User: What is the target, and where is its site?

The target sequence: MFSHHKKYPCPCCGLLTLDEKPPGTYDICPTCGWEDDPVQYRQPDFAGGANELSLNEARARFERLRHEADKAQ

The starting nanobody: DVQLVESGGGLVQPGGSLRLSCAASGRPVSSFVNGWFRQAPGKAREFVVAITSIGLTIDAVSLEGRFTISRDNAKNTVYLQINSLRPEDTAVYYCASSRIFRLGGGLVEGDVDYWGQGTLVTVSS

Structure prediction before any mutation:
Amino acid sequence: MFSHHKKYPCPCCGLLTLDEKPPGTYDICPTCGWEDDPVQYRQPDFAGGANELSLNEARARFERLRHEADKAQ
Amino acid sequence: DVQLVESGGGLVQPGGSLRLSCAASGRPVSSFVNGWFRQAPGKAREFVVAITSIGLTIDAVSLEGRFTISRDNAKNTVYLQINSLRPEDTAVYYCASSRIFRLGGGLVEGDVDYWGQGTLVTVSS
């Protein structure tokens, strides 16, 4: 039996990890740890919601960490 | 079901280095966020460093980069390299495994699914 496994992009890392369509699911992305807070989605510089970092801060940190992981290869 | 076994603790001199190992069984280390916590006598257990399933690493800022995590997927083992050891690093070091990683803070103790039993590191002059 096929399960219904449509995945949606995480607002922070862009990977298809979420089971429901963001924003506003409050699901936590298993790859980058972003919790889908609709206020932080709509106000991407707002820190201190469900996530300590704002969405823009989280995106920037994820990209730095990914870049550093690539260089360590 | 995951089991974590730490090894490599011991007595070291200030300024020295030590490598701790965490042998995992049950599931591949690459399918979890793996990390290290430590607990000094009389203190709360604190986050040290983590590596995600895709190889991202985050360390506690207060540790000044002296702690490096790495992973050997073939041996299903996670390592902690501790450099420039100081007496304040004396603690029991715990390997931890979690499905959840937080960009703002690494691993949170309440999110950890599996703990090792710990290995003691003692730094003395």
């Amino acid at each position: 039996m096929f399960s219904h496994h449509k995945k949606y992009p995480c607002p922070c890392c862009g990977l298809l990890t979420l089971d429901e369509k963001p924003p506003g699911t409050y699901d936590i992305c298993p790859t980058c740890g972003w919790e889908d807070d609709p206020v932080q989605y709509r106000q991407p510089d707002f820190a201190g919601g469900a996530n300590e970092l704002s969405l823009n801060e989280a995106r920037a940190r994820f990209e730095r960490l990914r870049h550093e992981a690539d260089k360590a290869q | 079901d995951v089991q974590l076994v730490e090894s490599g603790g011991g007595l070291v001199q200030p300024g020295g280095s030590l490598r701790l190992s965490c042998a995992a069984s049950g599931r591949p280390v690459s399918s979890f966020v793996n990390g290290w916590f430590r607990q000094a006598p009389g203190k709360a257990r604190e986050f040290v460093v983590a590596i995600t399933s895709i190889g991202l690493t985050i360390d506690a800022v207060s540790l000044e980069g002296r702690f490096t995590i790495s992973r050997d997927n073939a041996k299903n083992t996670v390592y902690l390299q501790i450099n420039s050891l100081r007496p304040e690093d004396t603690a029991v070091y715990y390997c931890a495994s979690s499905r959840i990683f937080r960009l703002g803070g690494g691993l949170v103790e309440g999110d950890v699914d599996y703990w090792g039993q710990g290995t003691l590191v003692t730094v003395s002059s």

Reply: It is a bacterial cysteine-rich CPCC domain-containing protein. The site combines a helical face from A58 to A69, strand residues I28, G33 and E35, and loops bearing C32, E52 and L53. Numbering is sequential along each chain, including the nanobody. All structures and binding effects here are inferred by computation, not observed.

User: Do S53P and G105S make the nanobody a better binder?

Reply: Yes, a better one by prediction, and this design becomes the template. The start has no reliable pose. Now binder S105 in CDR3 grazes target E52, while P53 in CDR2 makes no lasting contact. Both substitutions restrict the backbone and may steady the loops, but their effects can't be separated.

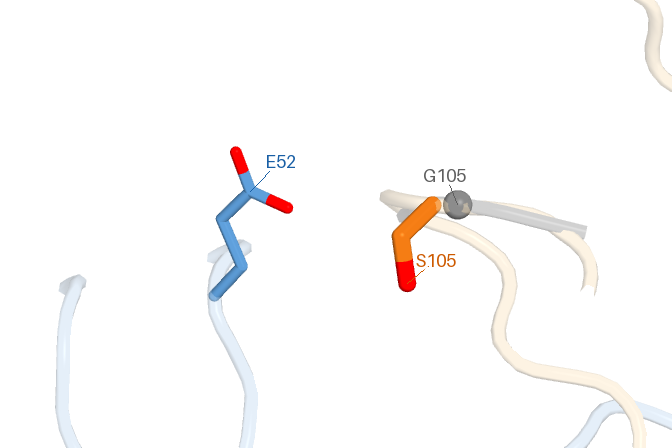
G105S beside target E52, with the old side chain gray, the new one orange and target residues blue. The close-ups each come from a single predicted structure, whose polar contacts are dashed; the text goes by what most predictions agree on, which may be fewer bonds.

User: Is the design with R99H and R102F better, worse or the same as the template?

Reply: Far worse, as modelled, with no credible pose. In the template's CDR3, R99 brushes target P30 and R102 forms a salt bridge with target E35. Phenylalanine cannot pair with that carboxylate, a plausible cost, though R99H may contribute.

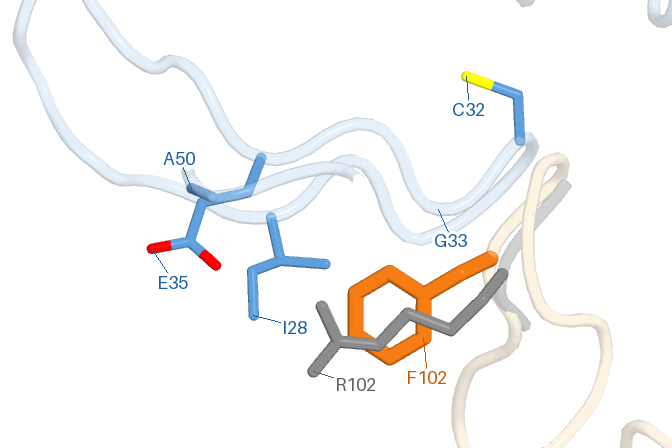
R102F with target I28, G33 and E35.

User: Does R102F with V108R loosen the hold on the target?

Reply: Yes, the predicted hold drops sharply and the pose becomes uncertain. Binder V108 in CDR3 has no steady contact to lose, so suspicion again falls on the bridge to target E35. An arginine elsewhere in the loop does not appear to compensate.

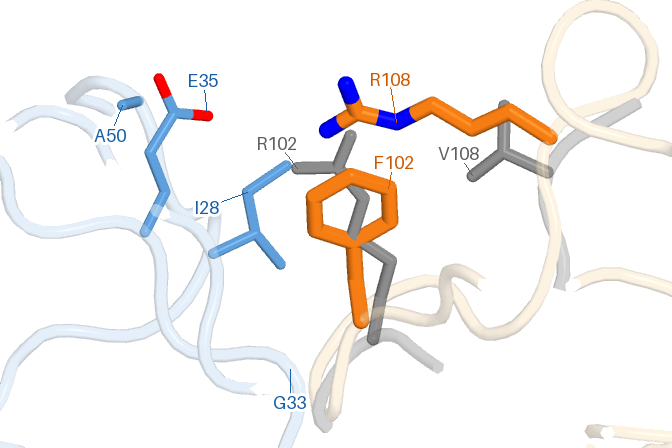
R102F and V108R with target I28, G33 and E35.

User: Do I54L and L103F damage the interface?

Reply: Yes, binding is expected to suffer badly, and no dependable pose remains. The template's I54 in CDR2 rests against target R66. Its L103 in CDR3 nestles among target C32, A58, R61 and F62, with a backbone hydrogen bond to R61. A ring may crowd that spot, or the reshaped residue 54 may fit poorly.

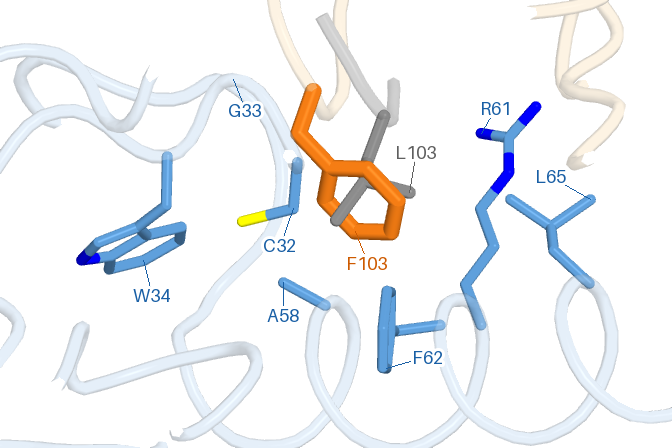
L103F among target C32, A58, R61 and F62.

User: Is binding better after L56W and L103M, or not?

Reply: Not. It is predicted to be much worse, without a settled pose. Binder L56 in CDR2 lies against F62, L65 and R66 of the target helix. Tryptophan may be too bulky there, and methionine at 103 lacks leucine's branched shape.

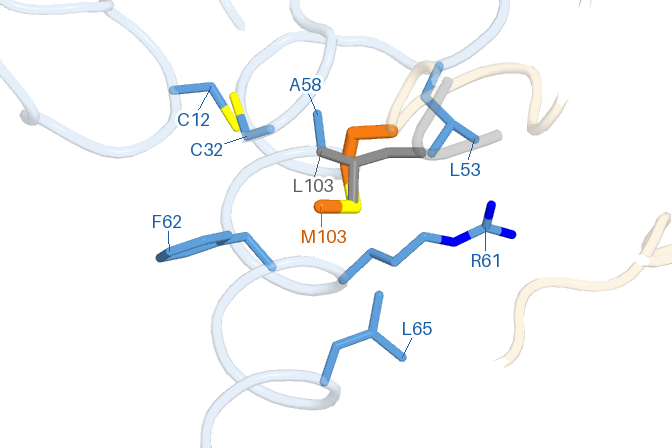
L103M among target C32, A58, R61 and F62.

User: Is the design with L56W and L103W worse than the template?

Reply: Yes, far worse in the prediction, with no trustworthy placement. Both binder leucines touch target F62, so two large indoles may compete for limited room. Being hydrophobic seems insufficient.

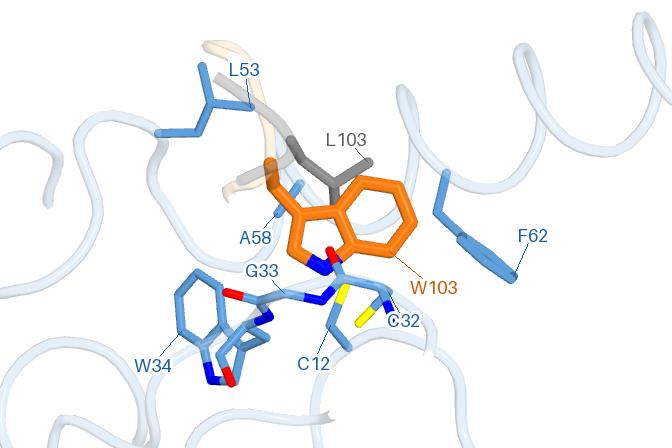
L103W laid onto the earlier design's pose, near target C32, A58 and F62.

User: Do F101T and L103F improve the binder?

Reply: No, they make it a much poorer one computationally, with no clear pose. In the template, CDR3 residues F101 and L103 both contact target C32. Threonine offers less nonpolar surface while residue 103 grows, and either change could spoil the fit.

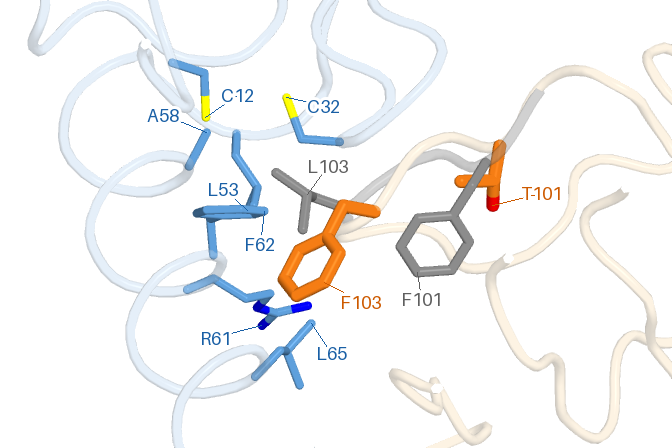
L103F and F101T laid onto the earlier design's pose, near target C32, R61 and F62.

User: With G104N, is binding better, worse or the same?

Reply: Much worse, by prediction, and the pose is no longer reliable. Binder G104 in CDR3 only skims target E52, L53 and R61. Asparagine adds bulk and a polar amide, which this template may be unable to position well.

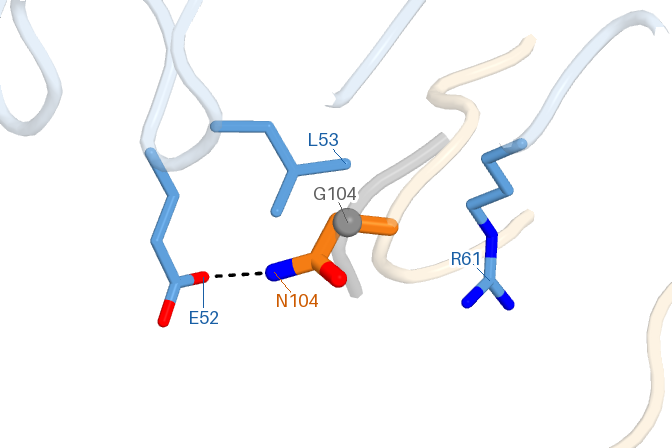
G104N near target E52, L53 and R61.

User: Does L56M reduce the hold?

Reply: No, the modelled hold becomes firmer, and this is the new template. Binder M56 meets the same target residues as leucine, F62, L65 and R66, while binder L103 loses its contact with target C32. The contacts don't explain the gain, though a flexible, unbranched chain may follow the helix more closely.

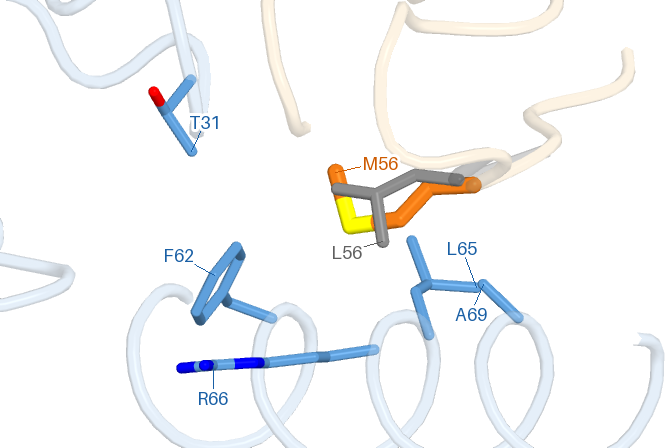
L56M against target F62, L65 and R66.

User: Do M56G and L103H harm the interface?

Reply: Yes, predicted binding suffers greatly, leaving no convincing pose. Glycine removes the binder side chain covering target F62, L65 and R66, and histidine brings a polar ring to the largely nonpolar spot by target A58 and F62. Either could be costly.

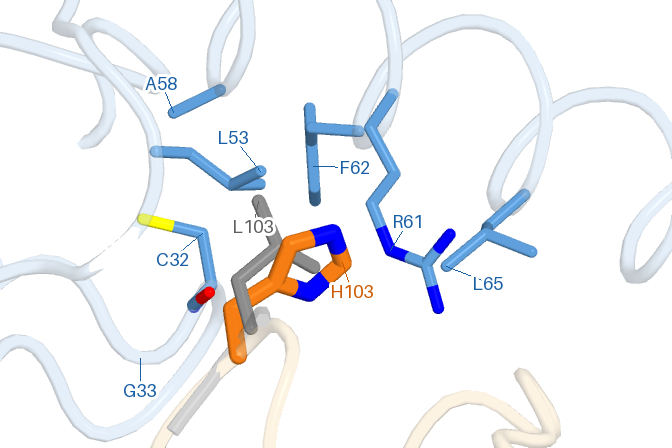
L103H laid onto the earlier design's pose, near target A58, R61 and F62.

User: Is binding better after I58V and I100S?

Reply: No, it is computed to be far worse, and the pose is unresolved. Binder I58 in CDR2 lightly touches target R61 and L65, and binder I100 in CDR3 leans on target I28. Both substitutions remove nonpolar surface, serine more drastically.

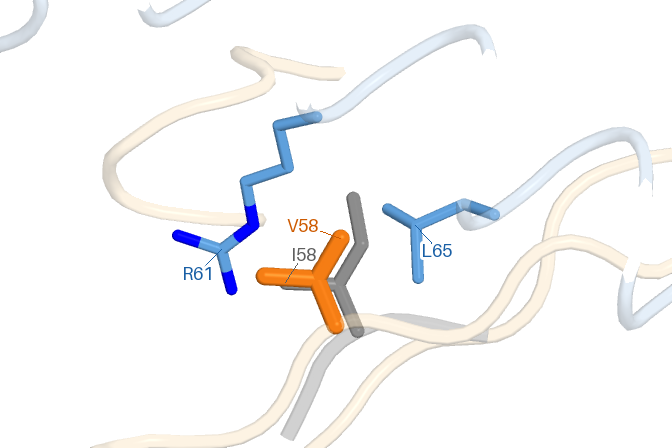
I58V near target R61 and L65.

User: Is G104N on the M56 template worse than that template?

Reply: Yes, far worse as predicted, again without a reliable pose. Here binder G104 just reaches target E52 and L53. Methionine at 56 does not appear sufficient to accommodate the asparagine.

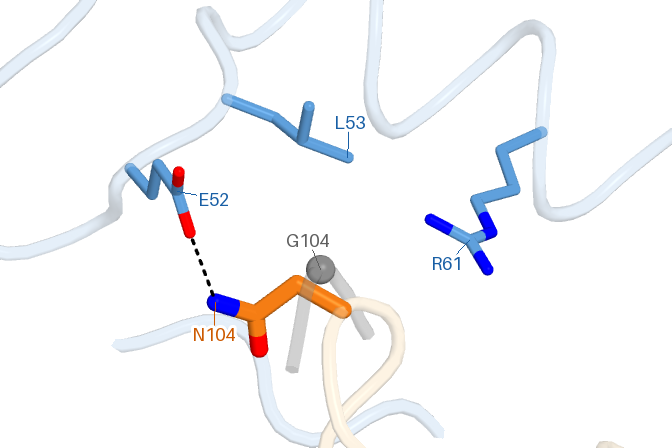
G104N near target E52, L53 and R61.

User: Does F101M make a better binder?

Reply: No, a much worse one is predicted. Binder F101 covers target T31, C32 and G33, whereas methionine only brushes the last two. Binder L103 trades packing against target R61 for C32, and binder I58 settles against target L65. The broad, flat ring probably suits this stretch of small residues better than a thin chain.

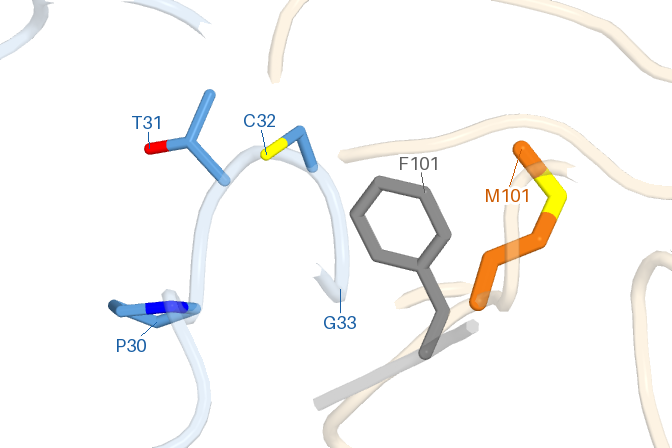
F101M beside target T31, C32 and G33.

User: Is G55N better, worse or the same?

Reply: Far worse, in the model. Binder G55 in CDR2 grazes target A69, and asparagine adds only a faint touch on target Q73. Meanwhile binder F101 loses target G33 and L103 regains target C32. These small shifts hardly explain the drop, but the loop may need glycine's backbone freedom.

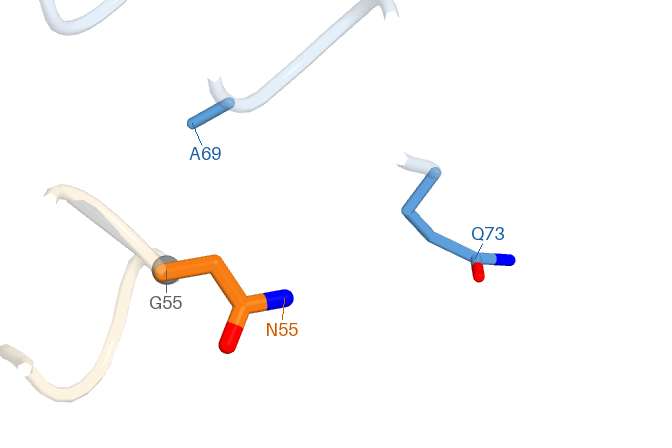
G55N near target A69 and Q73.

User: Do M56L and I58V weaken the hold?

Reply: Yes, the expected hold is greatly reduced, with no firm pose. Leucine at 56 supports a pose in the earlier template, which differs from this design only by I58V. That implicates valine, although binder I58 touches target R61 and L65 only lightly. Its extra carbon may help support CDR2.

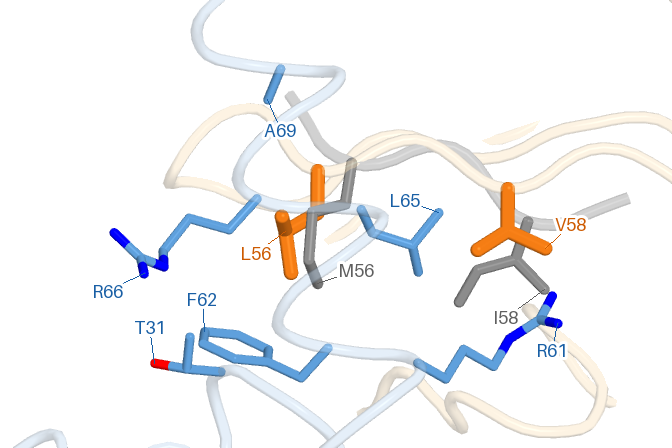
M56L and I58V near target R61, F62, L65 and R66.

User: Do G55L and L103M damage the interface?

Reply: Yes, binding is predicted to suffer heavily, and the pose turns doubtful. The binder gives up both its glycine beside target A69 and its leucine against target A58, R61 and F62. Loop strain at 55 would fit the G55N result, but methionine may share the blame.

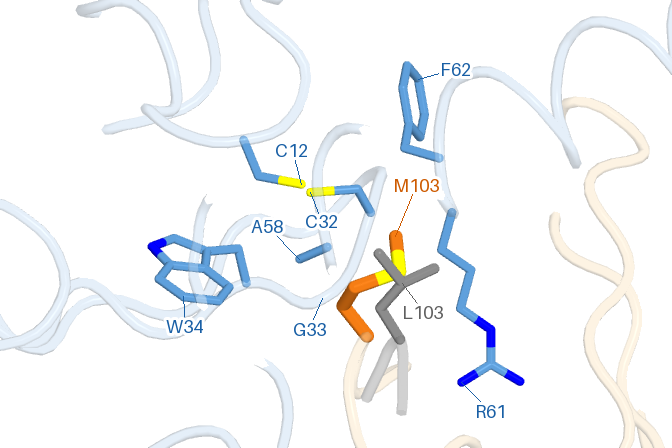
L103M among target A58, R61 and F62.

User: Is binding better after L103I and G104L, or not?

Reply: Not. Modelled binding is far worse, with no secure pose. Isoleucine branches nearer the backbone, which might disturb binder 103's hydrogen bond to target R61. Leucine at 104 puts nonpolar bulk beside the charged target E52. Neither is tested alone.

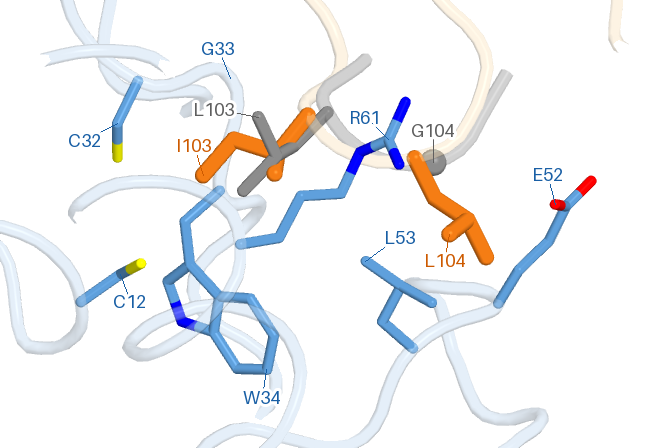
L103I and G104L laid onto the earlier design's pose, near target E52, L53 and R61.

User: Is the design with T57I and G104N worse than the template?

Reply: No, it is predicted to be far better, and it becomes the template. Where glycine made only glancing contact, binder N104 hydrogen bonds to target E52 and rests against target L53. Binder L103 also regains target C32. In CDR2, I57 just brushes target L65, as threonine did.

Since G104N alone fares badly on the same template, T57I makes the difference when asparagine is present. Its contacts don't reveal how. It may stabilize the loop arrangement, but its effect alone is unknown.

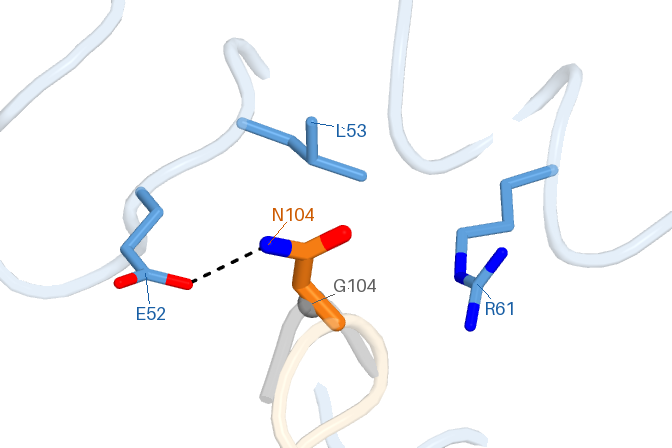
G104N with target E52, L53 and R61.

User: Which design is best overall?

Reply: That last one, carrying S53P, L56M, T57I, G104N and G105S. It has a confidently modelled interface and is predicted to bind far better than the start.

Its sequence: DVQLVESGGGLVQPGGSLRLSCAASGRPVSSFVNGWFRQAPGKAREFVVAITPIGMIIDAVSLEGRFTISRDNAKNTVYLQINSLRPEDTAVYYCASSRIFRLNSGLVEGDVDYWGQGTLVTVSS

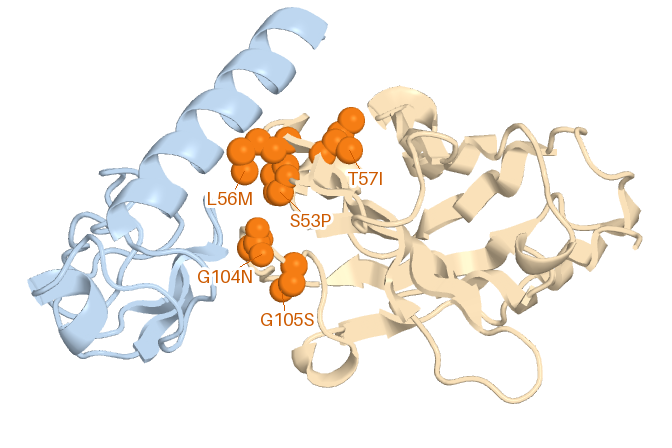
The final complex, with the target pale blue, the binder pale orange and side chains that differ from the start as orange spheres.

User: What does this target want from a binder?

Reply: The predictions favor moderately sized nonpolar side chains along its helix. From CDR2, I54 meets target F62 and R66, and M56 spans target F62, L65 and R66.

From CDR3, they favor aliphatic I100 against target I28, aromatic F101 over target T31 to G33, and positive R102, which lies along target I28 and pairs with E35. Binder L103 is central, contacting target C32, A58, R61 and F62 while its backbone hydrogen bonds to G33 and R61. The amide of N104 suits target E52, but is favored only in the design that also has I57.

The predictions argue against replacing binder G55 or F101, shortening I58, or introducing G104N alone. Designs that remove R102's charge, replace L103, or put tryptophan or glycine at 56 also fare poorly, though those substitutions always come paired with another, so their individual costs remain uncertain.